# Recognition of triosephosphate isomerase by a minibinder

The target is triosephosphate isomerase.

Target sequence: MKQIIVGNWKMNGLTADAAKAADDIGAAMGQDVSGAQVVICPPFTQLALVGPKLREHGIALGAQDCHQDPCGAHTGDIAASMLRDLGVEYVILGHSERRRDHNELDETVREKAVAAAAAGLTPIVCVGESEDQRSAGDSQEAVGWQIQGSLPQGFTGIVAYEPVWAIGSGTAASQQDIADMTQFIREELVRQFGDAGKTIKILYGGSVNGRNAADILPLANVGGALVGNASLAAETFMPIVRAAVDI

Starting binder sequence: MSQEKVNERAEEIRSLLNQPQIYAQLKFKDGSKLFIKFFFFKGKWYVAFNLRSGKILTYSESEEITESEVAETYLKTANEFKEELVDVAIIR

The two are predicted to dock like this:
């Protein structure tokens, strides 16, 4: 199956930087990476600028969040249809930073996933255990509950596994830890969704870079990566994309 | 299982009612774990249960409760199984 590499720019990208990063990543897209699907998720303020630049080079446009309501009195929020209107195809939902900093519950993430799918977006739903949950030996229970609570009936999107203790740390989880958890996630998706759960892509996030991508991406239940800081420049992002083609 | 520890966790839960969710974990002598999730969603409190027994996880449907019932639900559950428990904890 084709690997998917999602660049999550997070809260980065003033206009000049966003334009340069999009142009540089686009210019680096060539025949040697056509075997991988690439998505870039800039902040809301840069979607209109970055989208056409990415599309010119076959890179899909993603967003970092959406609201669960289709419209209305939600000053400062962005509806899924507003993203679709700009050519967005993917939306990251329930990222650990939003769960932590904005108190996003599994139930809120589920509603956002329904809204995203209804607008024709592909939701990328993030799950991952905290350091305390891992230390307590409860990683599977935590992730399993997030899957059960965050994914609506009929879910056909993508799941991103990001152990919270590995995000932004500079060190990814071990290959064995990733393999074990993504197998558990696969089993939970099959239990919840039957045959459809067999084909839901599972991405790994948590300090993916050019050095470790070749070790992580070939793992049996890993269908791609959710890339943070390394996605901000072509020189750090494209080695990960190239590793995805060689799978 | 000490009543004092059970009661201490209930007081901890009461101190966390300003948080959008609270997890309590009950560990049994046989190695099973019962998780109780309390969450505040759309102006109402809810509770759901997750049981780990060996390799099997089972989940309950969420049920609406009042704010005063949050710590009470934990207490009723922990006290019902007190003789089978080896630990009770609040997970953050």

All structures described here, and all gains, losses and neutral effects, are computed rather than measured.

## Strands 1 and 2 and the binder's C-terminus

The first step changes Tyr23 to Phe and Gln25 to Arg on binder strand 1. Tyr23 rests against target Trp145, and Gln25 hydrogen-bonds to target Asp138. Introducing the pair is predicted to raise affinity, and the variant becomes the parent, the design on which further substitutions are made. Phe23 keeps the tryptophan contact, while Arg25 forms a salt bridge with Asp138. Charge pairing is a plausible source of the gain, although the effects of the substitutions cannot be separated.

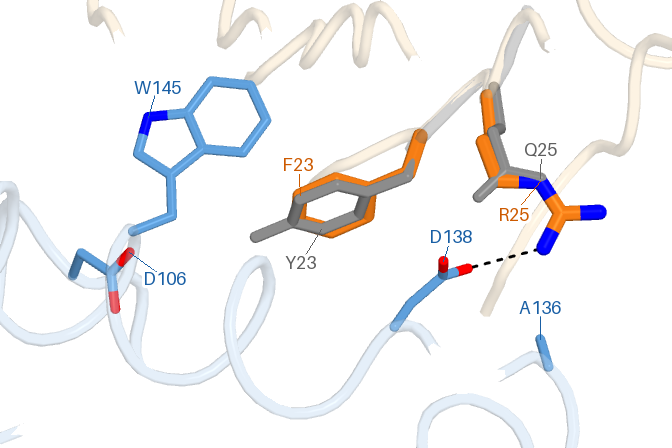
Tyr23 to Phe and Gln25 to Arg near target Asp138 and Trp145, with old side chains in gray, new ones in orange and target residues in blue. These views use one predicted model apiece and draw its polar contacts as dashes; the text counts only contacts that most of the models share.

On strand 2, Phe39 to Asn replaces a ring lying against target Leu105 and Glu107. The variant is expected to bind more weakly than the parent, and is set aside. Asn39 still touches Leu105 and hydrogen-bonds to Glu107, but binder Lys37 loses its salt bridge to that glutamate. A small amide seems a poor replacement for a broad aromatic face.

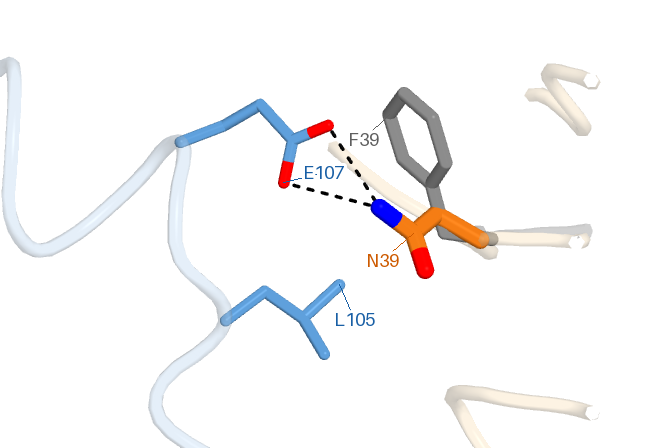
Phe39 to Asn, with target Leu105 and Glu107.

The next step combines Lys37 to Glu with Arg92 to Gly. Lys37 forms salt bridges with target Asp106 and Glu107 and leans on Trp145, whereas the terminal Arg92 only grazes target Ser130 and Gln133. The pair is predicted to leave a far poorer binder and is dropped. Glu37 puts a negative charge near Asp106, and Gly92 makes no lasting contact. Repulsion at position 37 is the likelier cause, though it is not isolated.

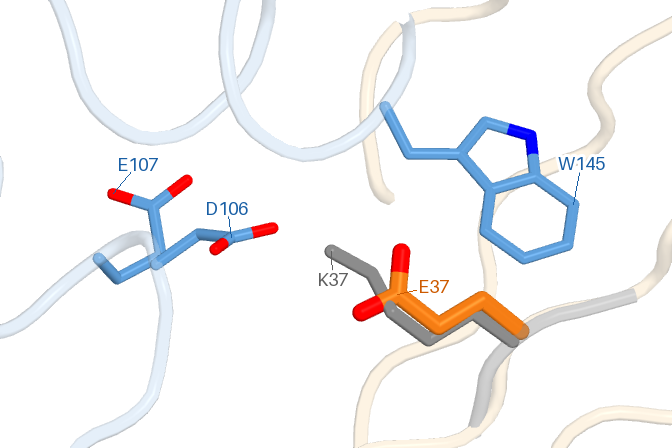
Lys37 to Glu, with target Asp106, Glu107 and Trp145.

Arg92 to Ile alters the same lightly engaged terminus alone. Here computed binding holds steady, and the parent is retained. Ile92 has no persistent contact with the target. The arginine appears dispensable, which supports attributing the preceding loss to Glu37.

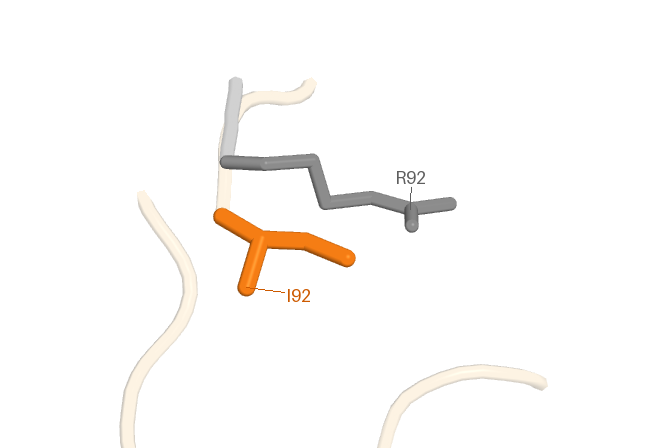
Arg92 to Ile, with no target residue near enough to be drawn.

Arg25 to Glu reverses the charge of the residue paired with target Asp138. Introducing it sharply lowers predicted affinity, so Arg25 stays. The salt bridge gives way to neighboring carboxylates, which probably repel each other.

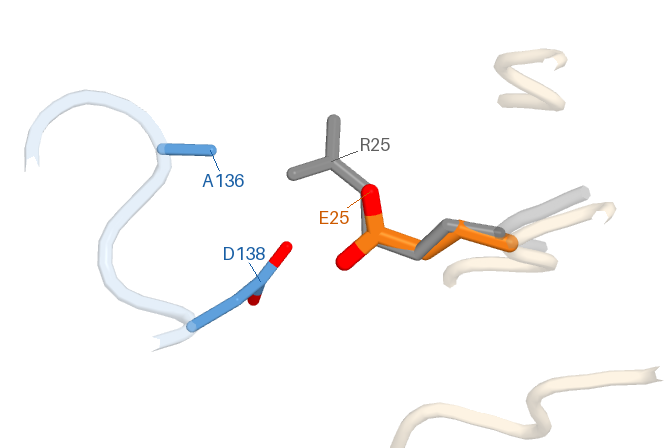
Arg25 to Glu, with target Ala136 and Asp138.

Ile36 to Val shortens a strand 2 residue that only brushes target Trp145. Binding is expected to be on par with the parent, which is kept. Val36 is equally peripheral, so the missing methyl group seems to matter little.

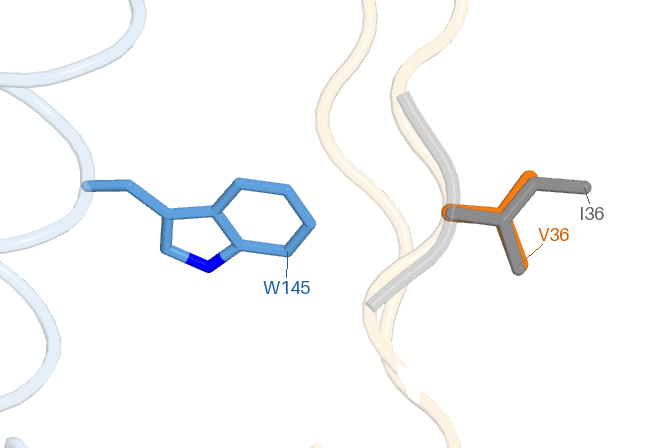
Ile36 to Val, with target Trp145.

## The target's glutamates and aspartates

Lys42 to Ser changes a binder loop residue that forms a salt bridge with target Glu111. Against the parent, it is predicted to give a poorer binder and is not adopted. Ser42 makes no stable contact, presumably because it lacks both the reach and the charge of lysine.

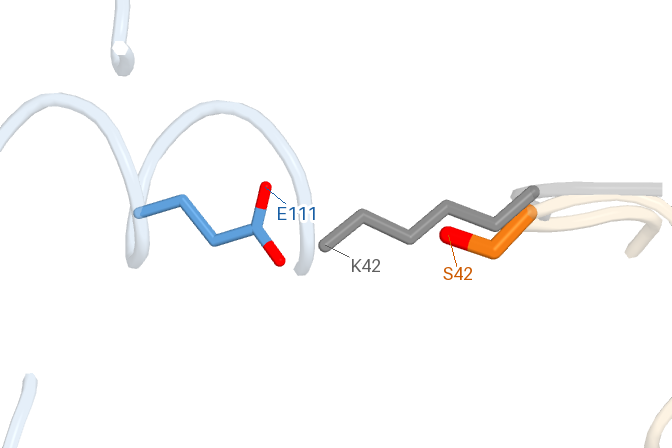
Lys42 to Ser, with target Glu111.

Arg52 to Tyr alters strand 3, where the arginine hydrogen-bonds to target Gln140 and lies along Glu141, forming a salt bridge with it. Here modelled binding falls, and Arg52 remains. Tyr52 touches Glu141 but makes neither polar interaction. Other contacts shift: binder Asn50 gains a hydrogen bond to target Gln148, for example, while binder Phe23 leaves Trp145. Packing alone apparently cannot replace the charge pairing.

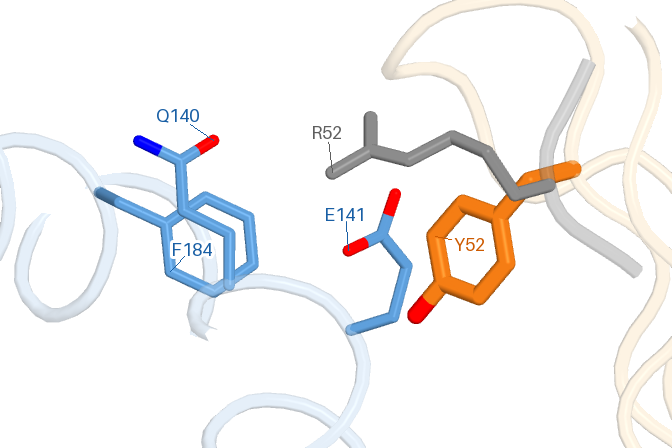
Arg52 to Tyr, with target Gln140, Glu141 and Phe184.

Lys37 to Leu puts a neutral side chain in place of the lysine that engages target Asp106, Glu107 and Trp145. Introducing it lowers predicted affinity, and the parent stands. Leu37 preserves only the tryptophan contact. Since it brings no repulsion, the result suggests that the positive charge is valuable in itself.

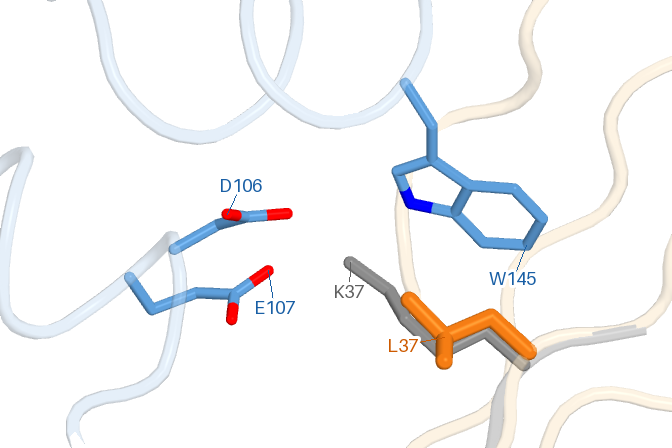
Lys37 to Leu, with target Asp106, Glu107 and Trp145.

Phe35 to Leu and Arg52 to Asn come together. Phe35, on strand 2, spans target Asp138, Glu141 and Trp145, while Arg52 engages Gln140 and Glu141. The variant is expected to bind much more weakly and is discarded. Leu35 no longer reaches Asp138, and Asn52 offers only a hydrogen bond to Glu141. Reduced packing and the lost salt bridge may both contribute.

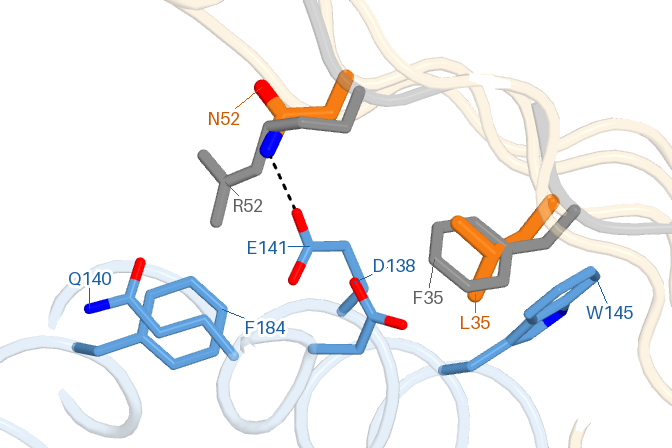
Phe35 to Leu and Arg52 to Asn, with target Asp138, Gln140, Glu141 and Trp145.

## The patch around target Leu105

Gln21 to Asn, on strand 1, accompanies Phe40 to Met, on strand 2. Gln21 sits against target Leu105, which Phe40 scarcely meets. The pair is predicted to make a poorer binder and is not carried forward. Both new residues relate to Leu105 much as the old ones do, so the contacts do not explain the loss.

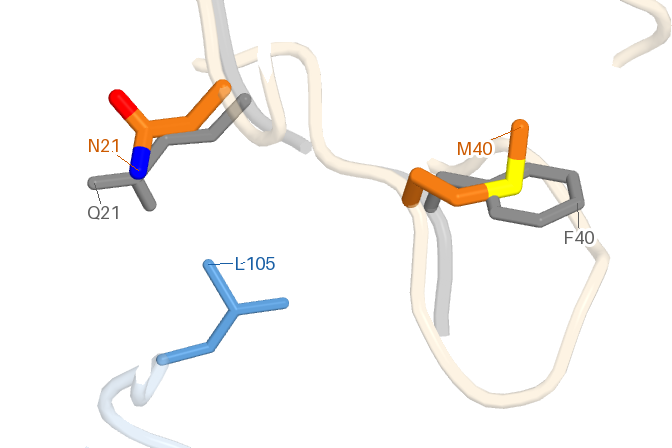
Gln21 to Asn and Phe40 to Met, with target Leu105.

Phe39 to Tyr adds a hydroxyl to the ring covering target Leu105 and Glu107. Here computed binding rises, and this variant becomes the parent. Tyr39 has the same partners and shows no new hydrogen bond, leaving the gain unexplained by contacts. Taken with the Asn39 result, it suggests that the site suits an aromatic ring and accommodates a polar tip.

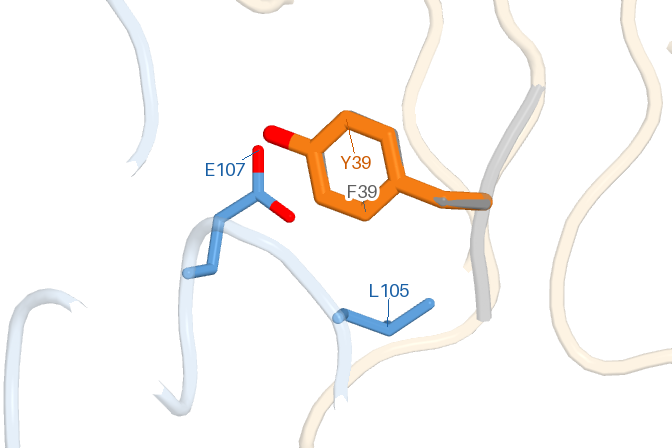
Phe39 to Tyr, with target Leu105 and Glu107.

Pro20 to His is paired with Lys37 to Thr. Pro20, in a binder loop, touches target Asn103, and Lys37 contacts Asp106, Glu107 and Trp145. Introducing the pair greatly lowers predicted affinity, and neither is kept. His20 reaches Leu105 as well as Asn103, but Thr37 retains only Trp145, with which binder Phe35 loses contact. The missing salt bridges fit the other results at position 37, although replacing the proline may add a cost.

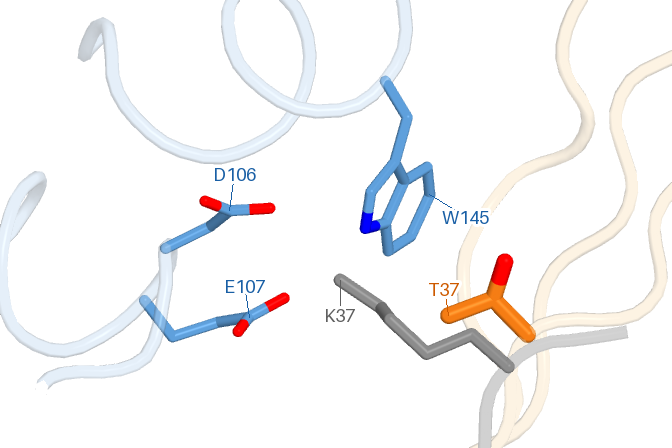
Lys37 to Thr, with target Asp106, Glu107 and Trp145.

## The surface around target Trp145

Tyr59 to Met changes a well-connected residue on strand 4. The tyrosine hydrogen-bonds to target Glu188 and the Gly144 backbone, and lies against Gly144, Trp145, Gln148 and Arg191. The variant is expected to bind about as well as the parent, which stays in place. Met59 touches only Gln148. Binder Phe23 and Lys37 also leave Trp145, while binder Arg52 moves against it. Either rearrangement compensates, or the tyrosine's contacts are worth less than their extent suggests.

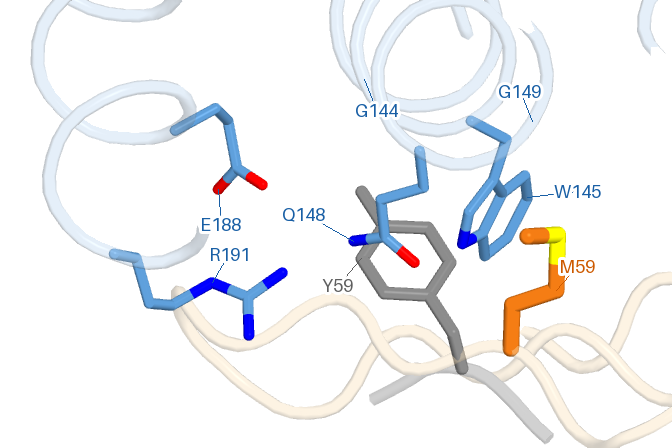
Tyr59 to Met, with target Gly144, Trp145, Gln148, Glu188 and Arg191.

Tyr59 to Asn replaces the same tyrosine, together with Lys33 to Asn on strand 2. Lys33 forms salt bridges with target Asp138 and Glu141 and hydrogen-bonds to the Gly137 backbone. The combination is predicted to leave a much poorer binder and is set aside. Asn33 has no lasting target contact, and Asn59 touches and hydrogen-bonds to Gln148 alone. Because position 59 tolerates methionine, suspicion falls on the loss of Lys33, but asparagine at 59 may carry its own penalty.

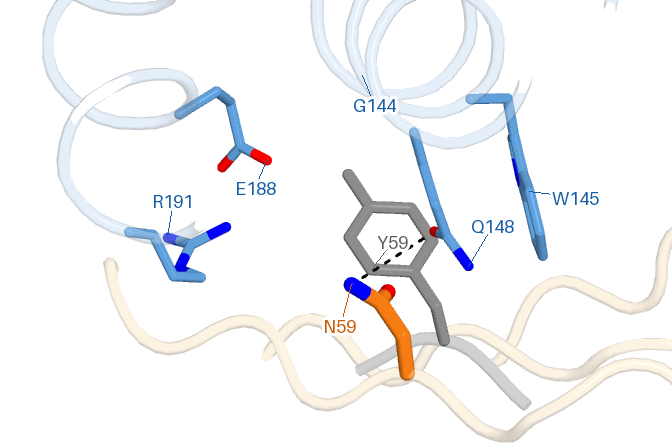
Tyr59 to Asn, with target Gly144, Trp145, Gln148, Glu188 and Arg191.

Phe35 to Leu now appears alone, removing the ring that spans target Asp138, Glu141 and Trp145. Here predicted binding falls, so Phe35 is retained. Leu35 again misses Asp138, and the larger, flatter ring probably covers this surface better. The steeper loss with Asn52 suggests that both substitutions contribute in that earlier step, although its parent differs at position 39.

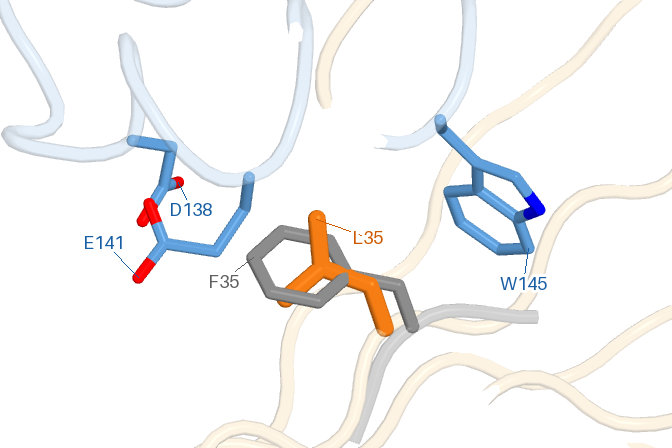
Phe35 to Leu, with target Asp138, Glu141 and Trp145.

Ala48 to Leu and Phe49 to Ile alter strand 3 neighbors that each skim target Trp145. Introducing them lowers modelled affinity, and the parent is unchanged. Leu48 only brushes Trp145 and Gln148, and Ile49 makes no steady contact. Binder Tyr59 loses its hold on Trp145 and the Gly144 backbone. The pair may disturb nearby packing while offering little in return.

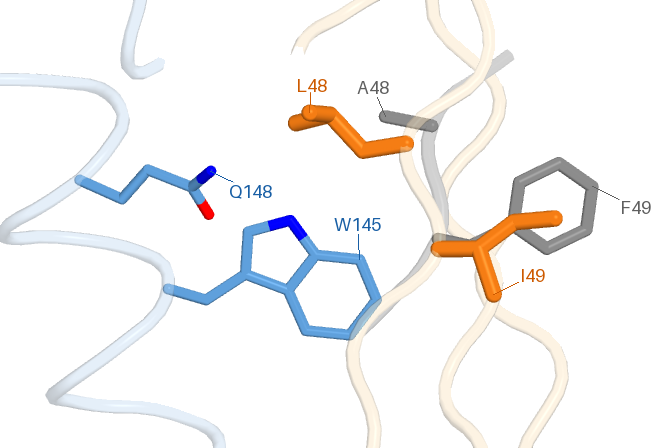
Ala48 to Leu and Phe49 to Ile, with target Trp145 and Gln148.

Ala48 to Lys is combined with Asn50 to Met, also on strand 3. Ala48 hardly reaches target Trp145, while Asn50 rests against it. The variant is predicted to bind more strongly than the parent, and both substitutions are kept. Lys48 lies along Trp145 and hydrogen-bonds to Gln148, and Met50 covers Glu141 and Trp145. Binder Tyr59 gives up its contacts with Glu188 and Arg191. Long, flexible side chains seem to fit well around the tryptophan, though neither can be credited alone.

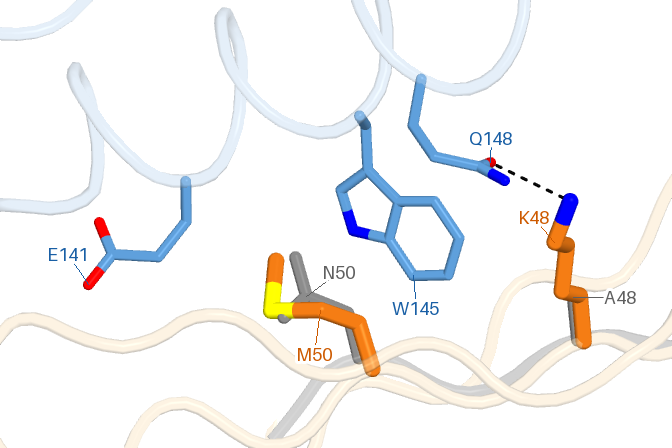
Ala48 to Lys and Asn50 to Met, with target Glu141, Trp145 and Gln148.

## The complete interface

The best design carries Tyr23 to Phe, Gln25 to Arg, Phe39 to Tyr, Ala48 to Lys and Asn50 to Met. It is predicted to bind far better than the starting design, and its interface is modelled with confidence.

Final binder sequence: MSQEKVNERAEEIRSLLNQPQIFARLKFKDGSKLFIKFYFFKGKWYVKFMLRSGKILTYSESEEITESEVAETYLKTANEFKEELVDVAIIR

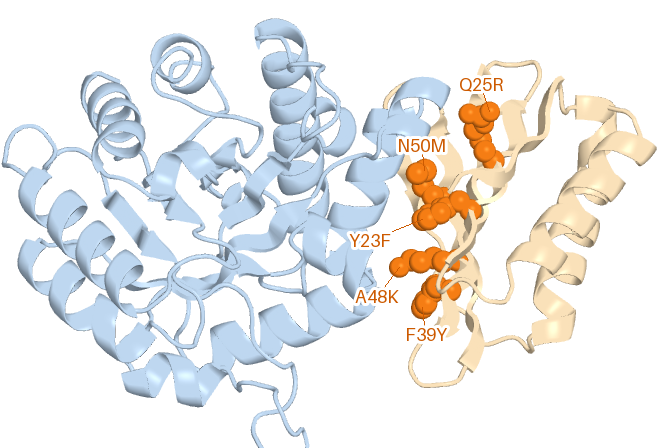
The final complex, with the target in pale blue, the binder in pale orange and side chains that differ from the start as orange spheres.

The predictions favor long, positively charged binder side chains opposite the target's acidic groups: Arg25 at Asp138, Lys37 at Asp106 and Glu107, Lys42 at Glu111, Arg52 at Glu141, and probably Lys33 at Asp138 and Glu141. Neutral replacements at 37, 42 and 52 are disfavored, and the variants with glutamate at 25 or 37 show large predicted losses.

The predictions also favor broad coverage of target Trp145, with an aromatic ring at binder position 35, supported by Phe23 and the Lys48 and Met50 pair. Over target Leu105 and Glu107, binder position 39 does best with tyrosine. Binder positions 36, 59 and 92 tolerate valine, methionine and isoleucine, respectively, without predicted gain. The changes to avoid are those that shrink the rings at 35 and 39, remove a paired positive charge, or place a carboxylate beside one of the target's own.